Tuning a nanobody against the thioesterase THEM4

The surface this nanobody covers on acyl-coenzyme A thioesterase THEM4, from Bacillota, takes in the end of a helix, the strands beside it and a short turn. The changes in binding described here are a computer model's judgement of predicted structures, and neither the structures nor the outcomes have been measured.

Target sequence: MELSYDHYCFGCGEHNPHGLKLKFTYDGTNIKTTFVPGEVHQGYPGIMHGGITSTILDEVMSRCINVLGYIAVTARLEVRFRESIPLHTPVTFEAWIVNRKRNLVDTEARALLSDGKVVAEAQGRFVIIQEQSSPTGHPQQT

Starting nanobody: DVQLQESGGGLVQAGGSLRLSCAASGSIDSFFLMGWWRQAPGKEREFVARISERGITFLADSVKGRFTISIDSAENTLALQMNRLKPEDTAVYYCFALGNGRYWGQGTQVTVSS

This is the structural model for those sequences.
């Protein structure tokens, strides 16, 4: 069975009516996305839910692998929450590949405010399970 | 430890061509991804082109149609063919490789005169 990423994914799926609809850019090393949380993403009043933060971190790390022509699944996700993320505040998430051994790919990610303050960090381990039949390539490259 | 060494930089007139090479101390086929980044004076290092172990290439918009990235397994080198060079292509060009770790070369200067 061949898996597809851009169908109903909560993070980036265009067809998921409740999804985050993340759009990515790739600078050759890092995947980036910017997200502005609203009321539907809050945990405690005025603060983005840590689960949403973790979802976005997982998505940007996974995307680093997808742009190289692979489908991978998350095997391990560790998130360090450094500061609360206020609603209605643009947050930039960026991720990169640190290492690959066989079908295991290690990644790192962080979330930053517009002034460059790091508000969350993540480490991920992914397992490559499939090559894409038609690589998705760079998400925002024109 | 992996060592990357660039060559092929130099001075060229606008509209001209250069071919950069990057030699790796280990097997080039062992890298997940290789590529080229560049840094102009006073600017941050920027992406130019990359190629994955599957041969999937990606080039920055500013160089599409002018630059070509390739791997020569027989010579164990990564290459960047740069055609129709412009003064704004002037920079130090760095080879990059990702495998069991991330590795950078020392850089080679490319200067495009008007």
């Amino acid at each position: 069975m061949e898996l597809s990423y851009d169908h109903y994914c909560f993070g980036c799926g265009e067809h998921n009516p409740h999804g985050l609809k993340l759009k990515f850019t790739y600078d050759g090393t890092n995947i980036k996305t910017t997200f502005v949380p609203g009321e539907v993403h809050q945990g405690y009043p005025g603060i983005m839910h840590g689960g949403i933060t973790s979802t976005i971190l997982d998505e940007v790390m996974s995307r680093c692998i997808n742009v190289l022509g692979y489908i991978a699944v998350t095997a391990r996700l560790e998130v360090r929450f450094r500061e609360s993320i206020p609603l209605h505040t643009p947050v930039t998430f960026e991720a990169w590949i640190v290492n690959r051994k066989r079908n295991l790919v290690d990644t790192e990610a962080r979330a930053l405010l517009s002034d460059g303050k790091v508000v969350a960090e993540a480490q991920g381990r992914f397992v490559i399970i499939q090559e894409q039949s038609s690589p998705t390539g760079h998400p925002q490259q024109t | 430890d992996v060592q990357l060494q660039e060559s092929g930089g130099g001075l060229v007139q606008a509209g001209g061509s250069l071919r950069l090479s990057c030699a790796a101390s280990g097997s080039i086929d062992s890298f997940f991804l290789m590529g080229w980044w560049r840094q102009a004076p006073g600017k941050e290092r920027e992406f130019v082109a990359r190629i994955s172990e599957r041969g999937i290439t990606f080039l920055a918009d500013s160089v599409k149609g002018r630059f070509t990235i390739s791997i020569d397994s027989a010579e164990n080198t990564l290459a960047l063919q740069m055609n129709r060079l412009k003064p704004e292509d002037t920079a130090v060009y760095y080879c990059f490789a990702l495998g069991n770790g991330r590795y950078w070369g020392q850089g080679t200067q490319v200067t495009v005169s008007s």

Numbering is sequential along each chain, with no antibody scheme. Target residues take three-letter names, such as Leu68, while binder residues are spelled out. At the start, the binding loops CDR1 and CDR2 surround Leu68 and Tyr70, CDR3 runs along the strand from Ile97 to Arg100, and the framework leans on the turn from Asp27 to Thr29. Each candidate applies three swaps to the best design so far and is compared with it.

1. The candidate changes arginine 54 to asparagine, isoleucine 56 to tyrosine and phenylalanine 58 to asparagine, all in CDR2. The bottom line is poorer predicted binding. No reliable pose emerges, so the new contacts are unknown. Asparagine cannot reproduce the arginine's salt bridge with Glu131 or the ring's packing against Tyr26, which may matter more than replacing the barely engaged isoleucine.

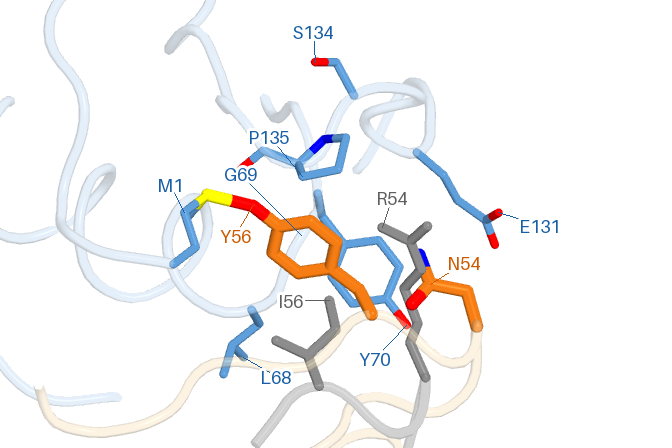
Isoleucine 56 to tyrosine and arginine 54 to asparagine near Leu68, Tyr70 and Glu131, with old side chains gray, new ones orange and target residues blue. In every panel, a dashed line is a polar contact in that particular model; the text follows the consensus of the predictions, so the two can differ.

2. With glutamate 53 to threonine and arginine 54 to leucine in CDR2, plus arginine 102 to leucine in CDR3, the predicted complex is likely looser. Its pose is uncertain. Neutral side chains cannot keep the salt bridges to Arg100 and Glu131, a plausible cost, and the packing on Val98 may change too.

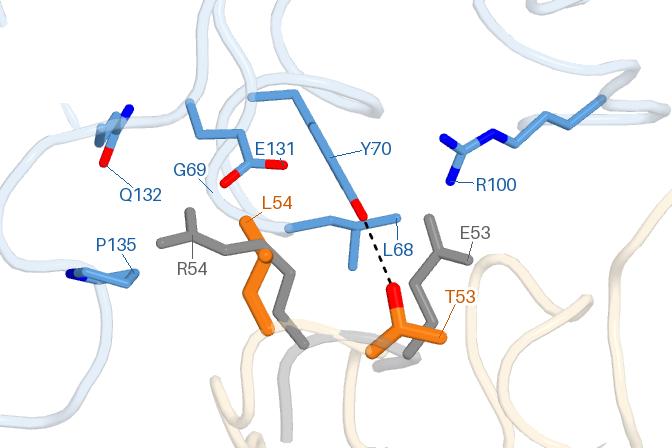
Arginine 54 to leucine and glutamate 53 to threonine near Tyr70, Arg100 and Glu131.

3. Arginine 50 to lysine and phenylalanine 58 to threonine in CDR2 accompany glycine 101 to tyrosine in CDR3. The model rates this far worse and cannot place it confidently. Lysine may miss the arginine's hydrogen bond to the Val67 backbone, threonine offers Tyr26 less surface, and tyrosine may crowd the backbone bond to Asn99.

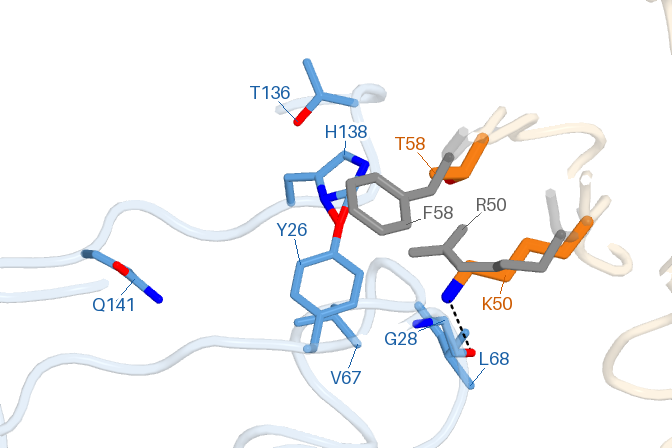
Arginine 50 to lysine and phenylalanine 58 to threonine near Tyr26, Val67 and Leu68.

4. Here the swaps are phenylalanine 32 to asparagine in CDR1, arginine 54 to aspartate and glycine 99 to serine in CDR3. The computed effect on binding is strongly negative, with no dependable pose. Asparagine probably suits the greasy patch around Leu68, Tyr70 and Ile97 poorly, aspartate could repel Glu131, and serine may disturb the backbone pairing with Arg100.

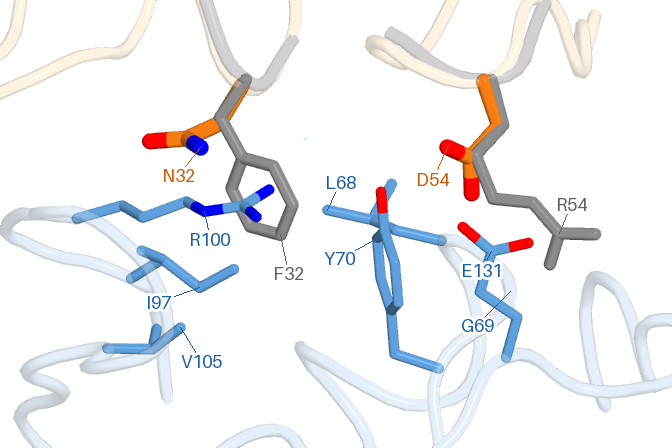
Phenylalanine 32 to asparagine and arginine 54 to aspartate, overlaid on the earlier pose near Leu68, Ile97 and Glu131.

5. Glutamate 53 to aspartate, phenylalanine 58 to tyrosine and, in CDR3, leucine 98 to isoleucine are flagged for a possible predicted affinity gain. The shorter acid keeps both the Tyr70 hydrogen bond and the Arg100 salt bridge. Tyrosine adds a bond to the Tyr26 backbone and packs on Gly28 instead of Gln141, while isoleucine holds Ile97 but releases Val98. The new bond may help, though no swap is isolated. All three carry forward.

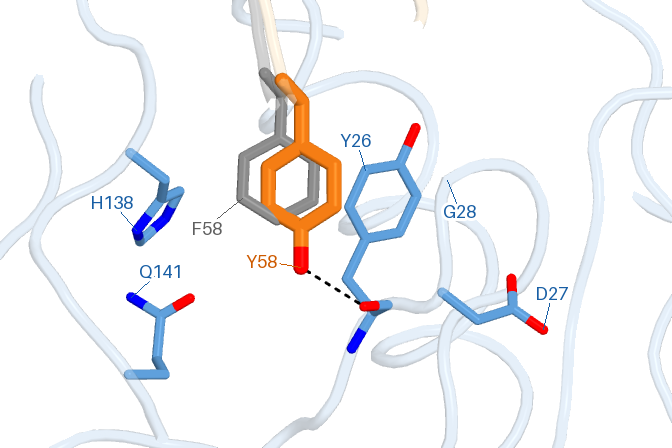
Phenylalanine 58 to tyrosine beside Tyr26, Asp27 and Gly28.

6. For isoleucine 56 to glutamate, tyrosine 58 to phenylalanine and phenylalanine 96 to glycine in CDR3, the upshot is weaker modelled binding. Position 56 still touches Pro135, but position 58 loses its hydrogen bond, and glycine gives up the ring's packing on Thr29. Removing so much bulk could also unsettle the base of the loop.

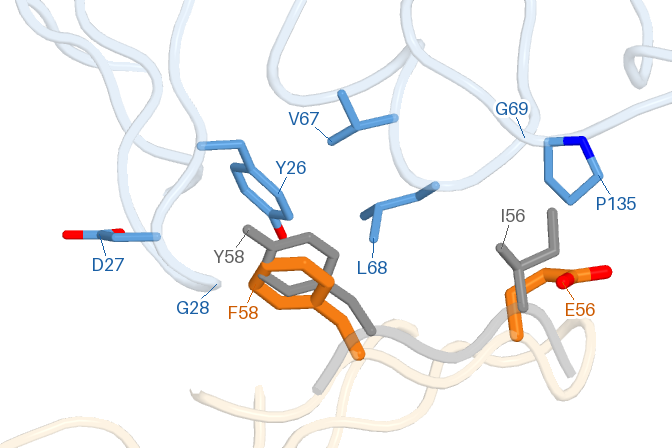
Tyrosine 58 to phenylalanine and isoleucine 56 to glutamate near Tyr26, Gly28 and Pro135.

7. Threonine 57 to glutamate in CDR2 joins tyrosine 58 to phenylalanine and arginine 102 to lysine. The modelled complex is likely tighter. The contacts do not explain why: position 57 has no steady partner either way, and backbone bonds to Tyr26, Val67 and Ile97 disappear, although isoleucine 56 gains packing on Leu68. This becomes the best design so far.

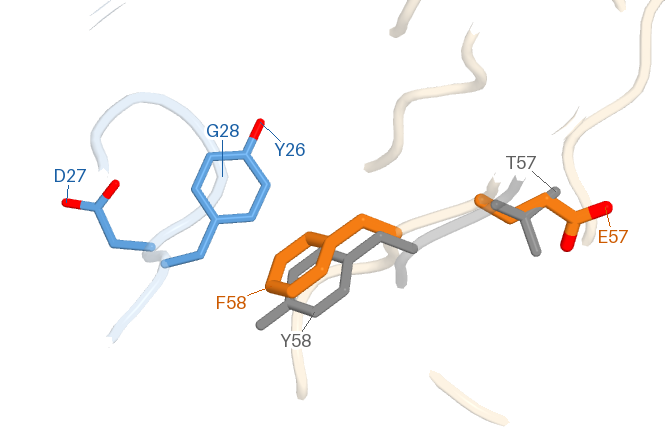
Tyrosine 58 to phenylalanine and threonine 57 to glutamate, with Tyr26, Asp27 and Gly28.

8. The swaps are arginine 54 to lysine, isoleucine 98 to phenylalanine and glycine 99 to phenylalanine. The prediction is much worse, without a trustworthy pose. Lysine preserves the charge facing Glu131 but offers fewer hydrogen bonds. Two large rings may also obstruct CDR3 where it packs on Ile97 and pairs with the Arg100 backbone.

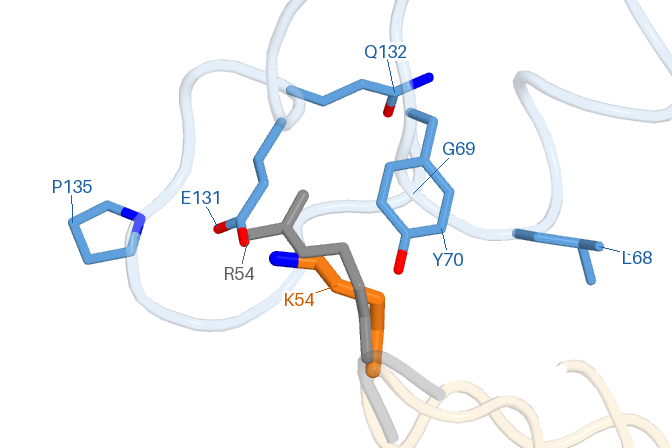
Arginine 54 to lysine near Gly69, Tyr70 and Glu131.

9. Phenylalanine 32 to leucine and leucine 33 to isoleucine in CDR1, with arginine 50 to proline, have a negative predicted effect on binding. Leucine keeps much of the ring's patch but misses Val105 and Ile128, and position 33 stays on Leu68. Proline touches only Gly28, whereas arginine bonded to Tyr26 and packed on Leu68, making this swap the likeliest cause.

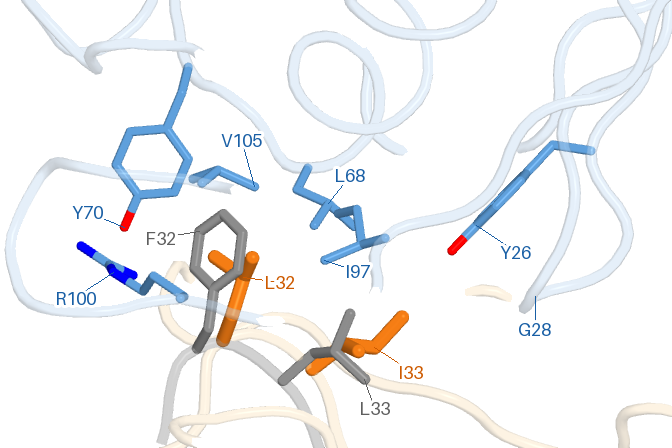
Phenylalanine 32 to leucine and leucine 33 to isoleucine near Leu68, Tyr70 and Ile97.

10. Phenylalanine 32 to leucine, arginine 54 to isoleucine and phenylalanine 58 to tyrosine register as a possible affinity gain in the model. Leucine keeps all the ring's partners except Ile128. Isoleucine gives up the salt bridge and backbone bonds yet still packs on Gly69, Tyr70 and Glu131. Tyrosine bonds to the Tyr26 backbone, while arginine 50, serine 52 and glycine 101 gain bonds to Val67, Leu68 and Asn99 respectively. The loops may simply seat better together. All three swaps are kept.

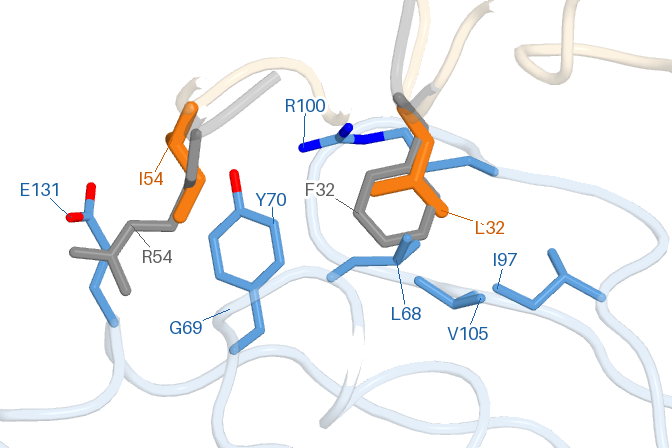
Phenylalanine 32 to leucine and arginine 54 to isoleucine near Leu68, Tyr70 and Glu131.

11. On leucine 32 to asparagine, isoleucine 54 to valine and lysine 102 to serine, the verdict is much poorer predicted binding. The pose is unresolved. Valine only trims the side chain facing Tyr70, and the lysine was hardly engaged, so suspicion falls on the polar asparagine in the hydrophobic patch by Leu68.

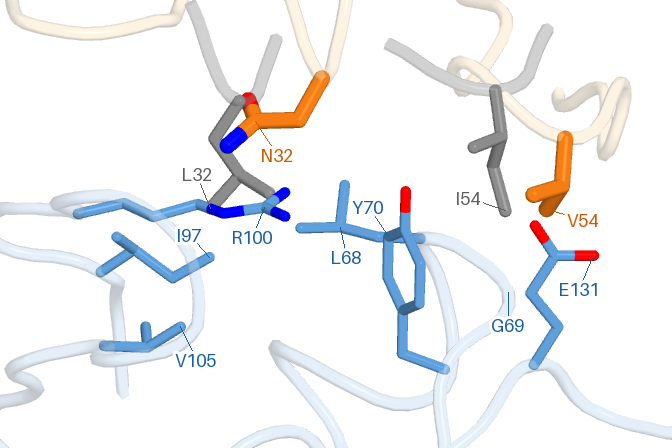
Leucine 32 to asparagine and isoleucine 54 to valine near Leu68, Tyr70 and Ile97.

12. With leucine 33 to proline, serine 52 to asparagine in CDR2 and tyrosine 58 to arginine, the predicted complex is likely far looser. No convincing pose is found. Proline could distort CDR1 where it meets Leu68, asparagine may not fit where serine bonds to that residue's backbone, and arginine removes the ring lying on Tyr26.

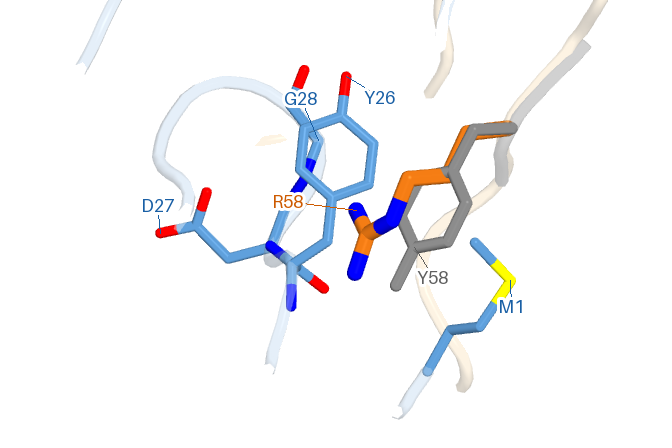
Tyrosine 58 to arginine, overlaid on the earlier pose beside Tyr26, Asp27 and Gly28.

13. Leucine 32 to phenylalanine, isoleucine 98 to leucine and lysine 102 to arginine restore three starting residues. The computed result is far worse. Contacts give no clear reason: the ring adds Ile128, position 98 stays on Ile97, and arginine gains a bond to the Ile97 backbone. More contacts need not mean a better design.

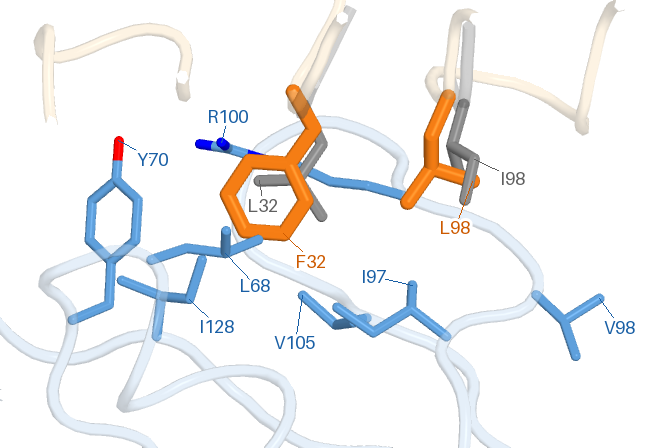
Leucine 32 to phenylalanine and isoleucine 98 to leucine near Leu68, Ile97 and Ile128.

14. The candidate combines leucine 32 to phenylalanine, isoleucine 56 to valine and glutamate 57 to isoleucine. The expected effect on binding is strongly negative. Again the ring reaches Ile128, while position 56 stays on Leu68 and position 57 remains unpartnered. The contacts leave the drop unexplained, but sharing a swap with candidate 13 suggests that the reshaped interface prefers leucine at 32.

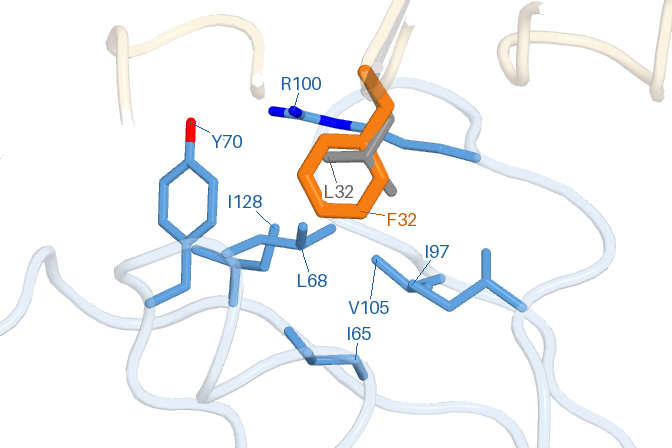
Leucine 32 to phenylalanine among Leu68, Tyr70, Ile97 and Ile128.

15. Phenylalanine 31 to lysine in CDR1, serine 52 to threonine and isoleucine 54 to valine are flagged as probably leaving predicted affinity about the same. Position 31 only grazes Arg100 either way, threonine loses the Leu68 backbone bond, and valine lets go of Gly69. New contacts from serine 30 around Lys101 may offset these losses and others at positions 32 and 53. The swaps are not kept.

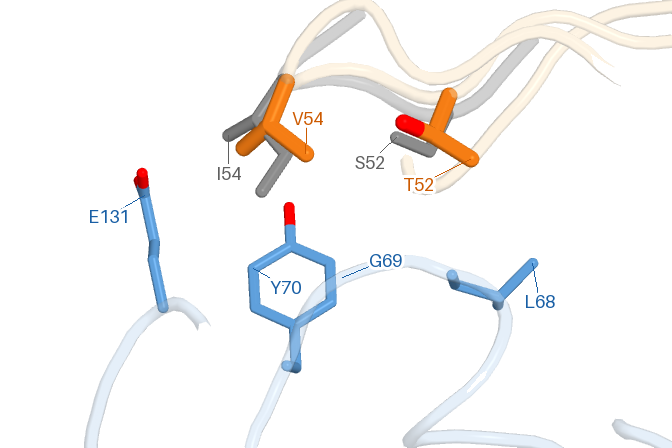
Isoleucine 54 to valine and serine 52 to threonine near Leu68, Gly69 and Tyr70.

16. For arginine 50 to tyrosine, isoleucine 54 to leucine and isoleucine 56 to methionine, the bottom line is much weaker computed binding. Leucine retains the old partners and methionine adds Pro135. The new tyrosine, however, touches only Gly28, abandoning Tyr26, Val67 and Leu68, and tyrosine 58 loses its backbone bond. As in candidate 9, removing the long, hydrogen-bonding arginine looks costly.

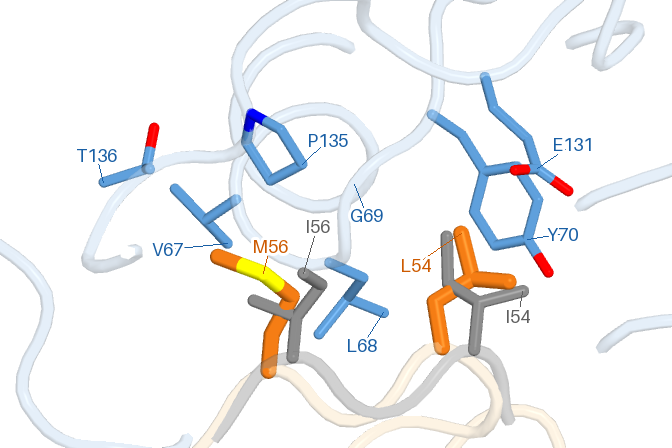
Isoleucine 54 to leucine and isoleucine 56 to methionine near Leu68, Tyr70 and Pro135.

17. Given leucine 33 to valine, isoleucine 54 to phenylalanine and tyrosine 58 to leucine, the modelled complex is likely much looser. Its arrangement is uncertain. Valine may fall short of Leu68, phenylalanine may crowd Tyr70, and leucine offers Tyr26 neither a ring nor a hydroxyl.

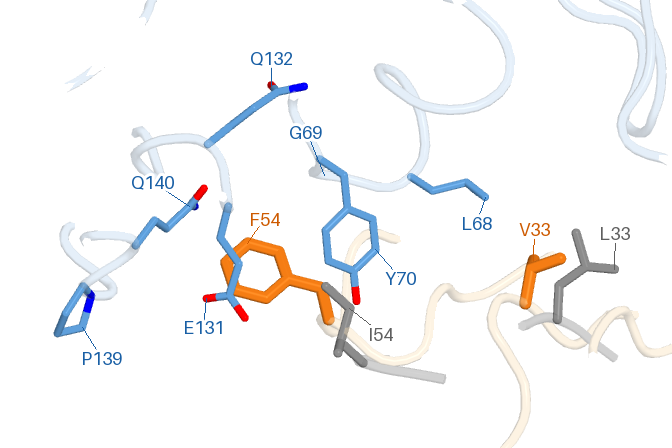
Isoleucine 54 to phenylalanine and leucine 33 to valine near Leu68, Tyr70 and Glu131.

18. The swaps are serine 52 to lysine, isoleucine 54 to leucine and glycine 99 to threonine. The model rates them far worse and yields no firm pose. Lysine may be too long for serine's place against Leu68, leucine reshapes the packing on Tyr70, and threonine could hinder the backbone pairing with Arg100.

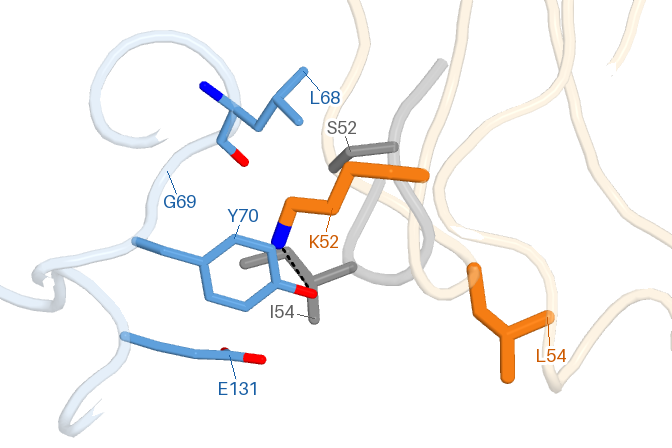
Serine 52 to lysine and isoleucine 54 to leucine near Leu68, Gly69 and Tyr70.

Candidate 10 is the best overall, with a confidently modelled interface and far better predicted binding than the start. It carries phenylalanine 32 to leucine, glutamate 53 to aspartate, arginine 54 to isoleucine, threonine 57 to glutamate, phenylalanine 58 to tyrosine, leucine 98 to isoleucine and arginine 102 to lysine.

Final nanobody: DVQLQESGGGLVQAGGSLRLSCAASGSIDSFLLMGWWRQAPGKEREFVARISDIGIEYLADSVKGRFTISIDSAENTLALQMNRLKPEDTAVYYCFAIGNGKYWGQGTQVTVSS

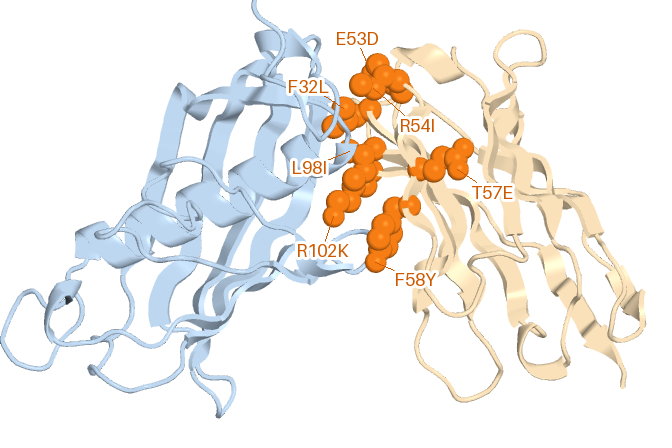
The whole final complex, with the target pale blue, the binder pale orange and side chains that differ from the start as orange spheres.

Because swaps always come in groups, the target's preferences are inferences. The predictions favor hydrophobic cover for Leu68 and its neighbors, from leucines at binder positions 32 and 33 and isoleucine at 56. They favor arginine at 50 to link Tyr26 with Val67, a small side chain at 52, and an acid at 53 facing Tyr70 and Arg100. Position 54 can do without its salt bridge when a compact, branched residue packs on Tyr70. Position 58 does best with an aromatic ring against Tyr26, while isoleucine 98 and glycines 99 and 101 let CDR3 lie close along the strand.

The predictions argue against asparagine at 32, or phenylalanine there once CDR2 is remodelled. They also discourage replacing arginine 50, removing the ring at 58, and adding side chains to the CDR3 glycines that bond through their backbones.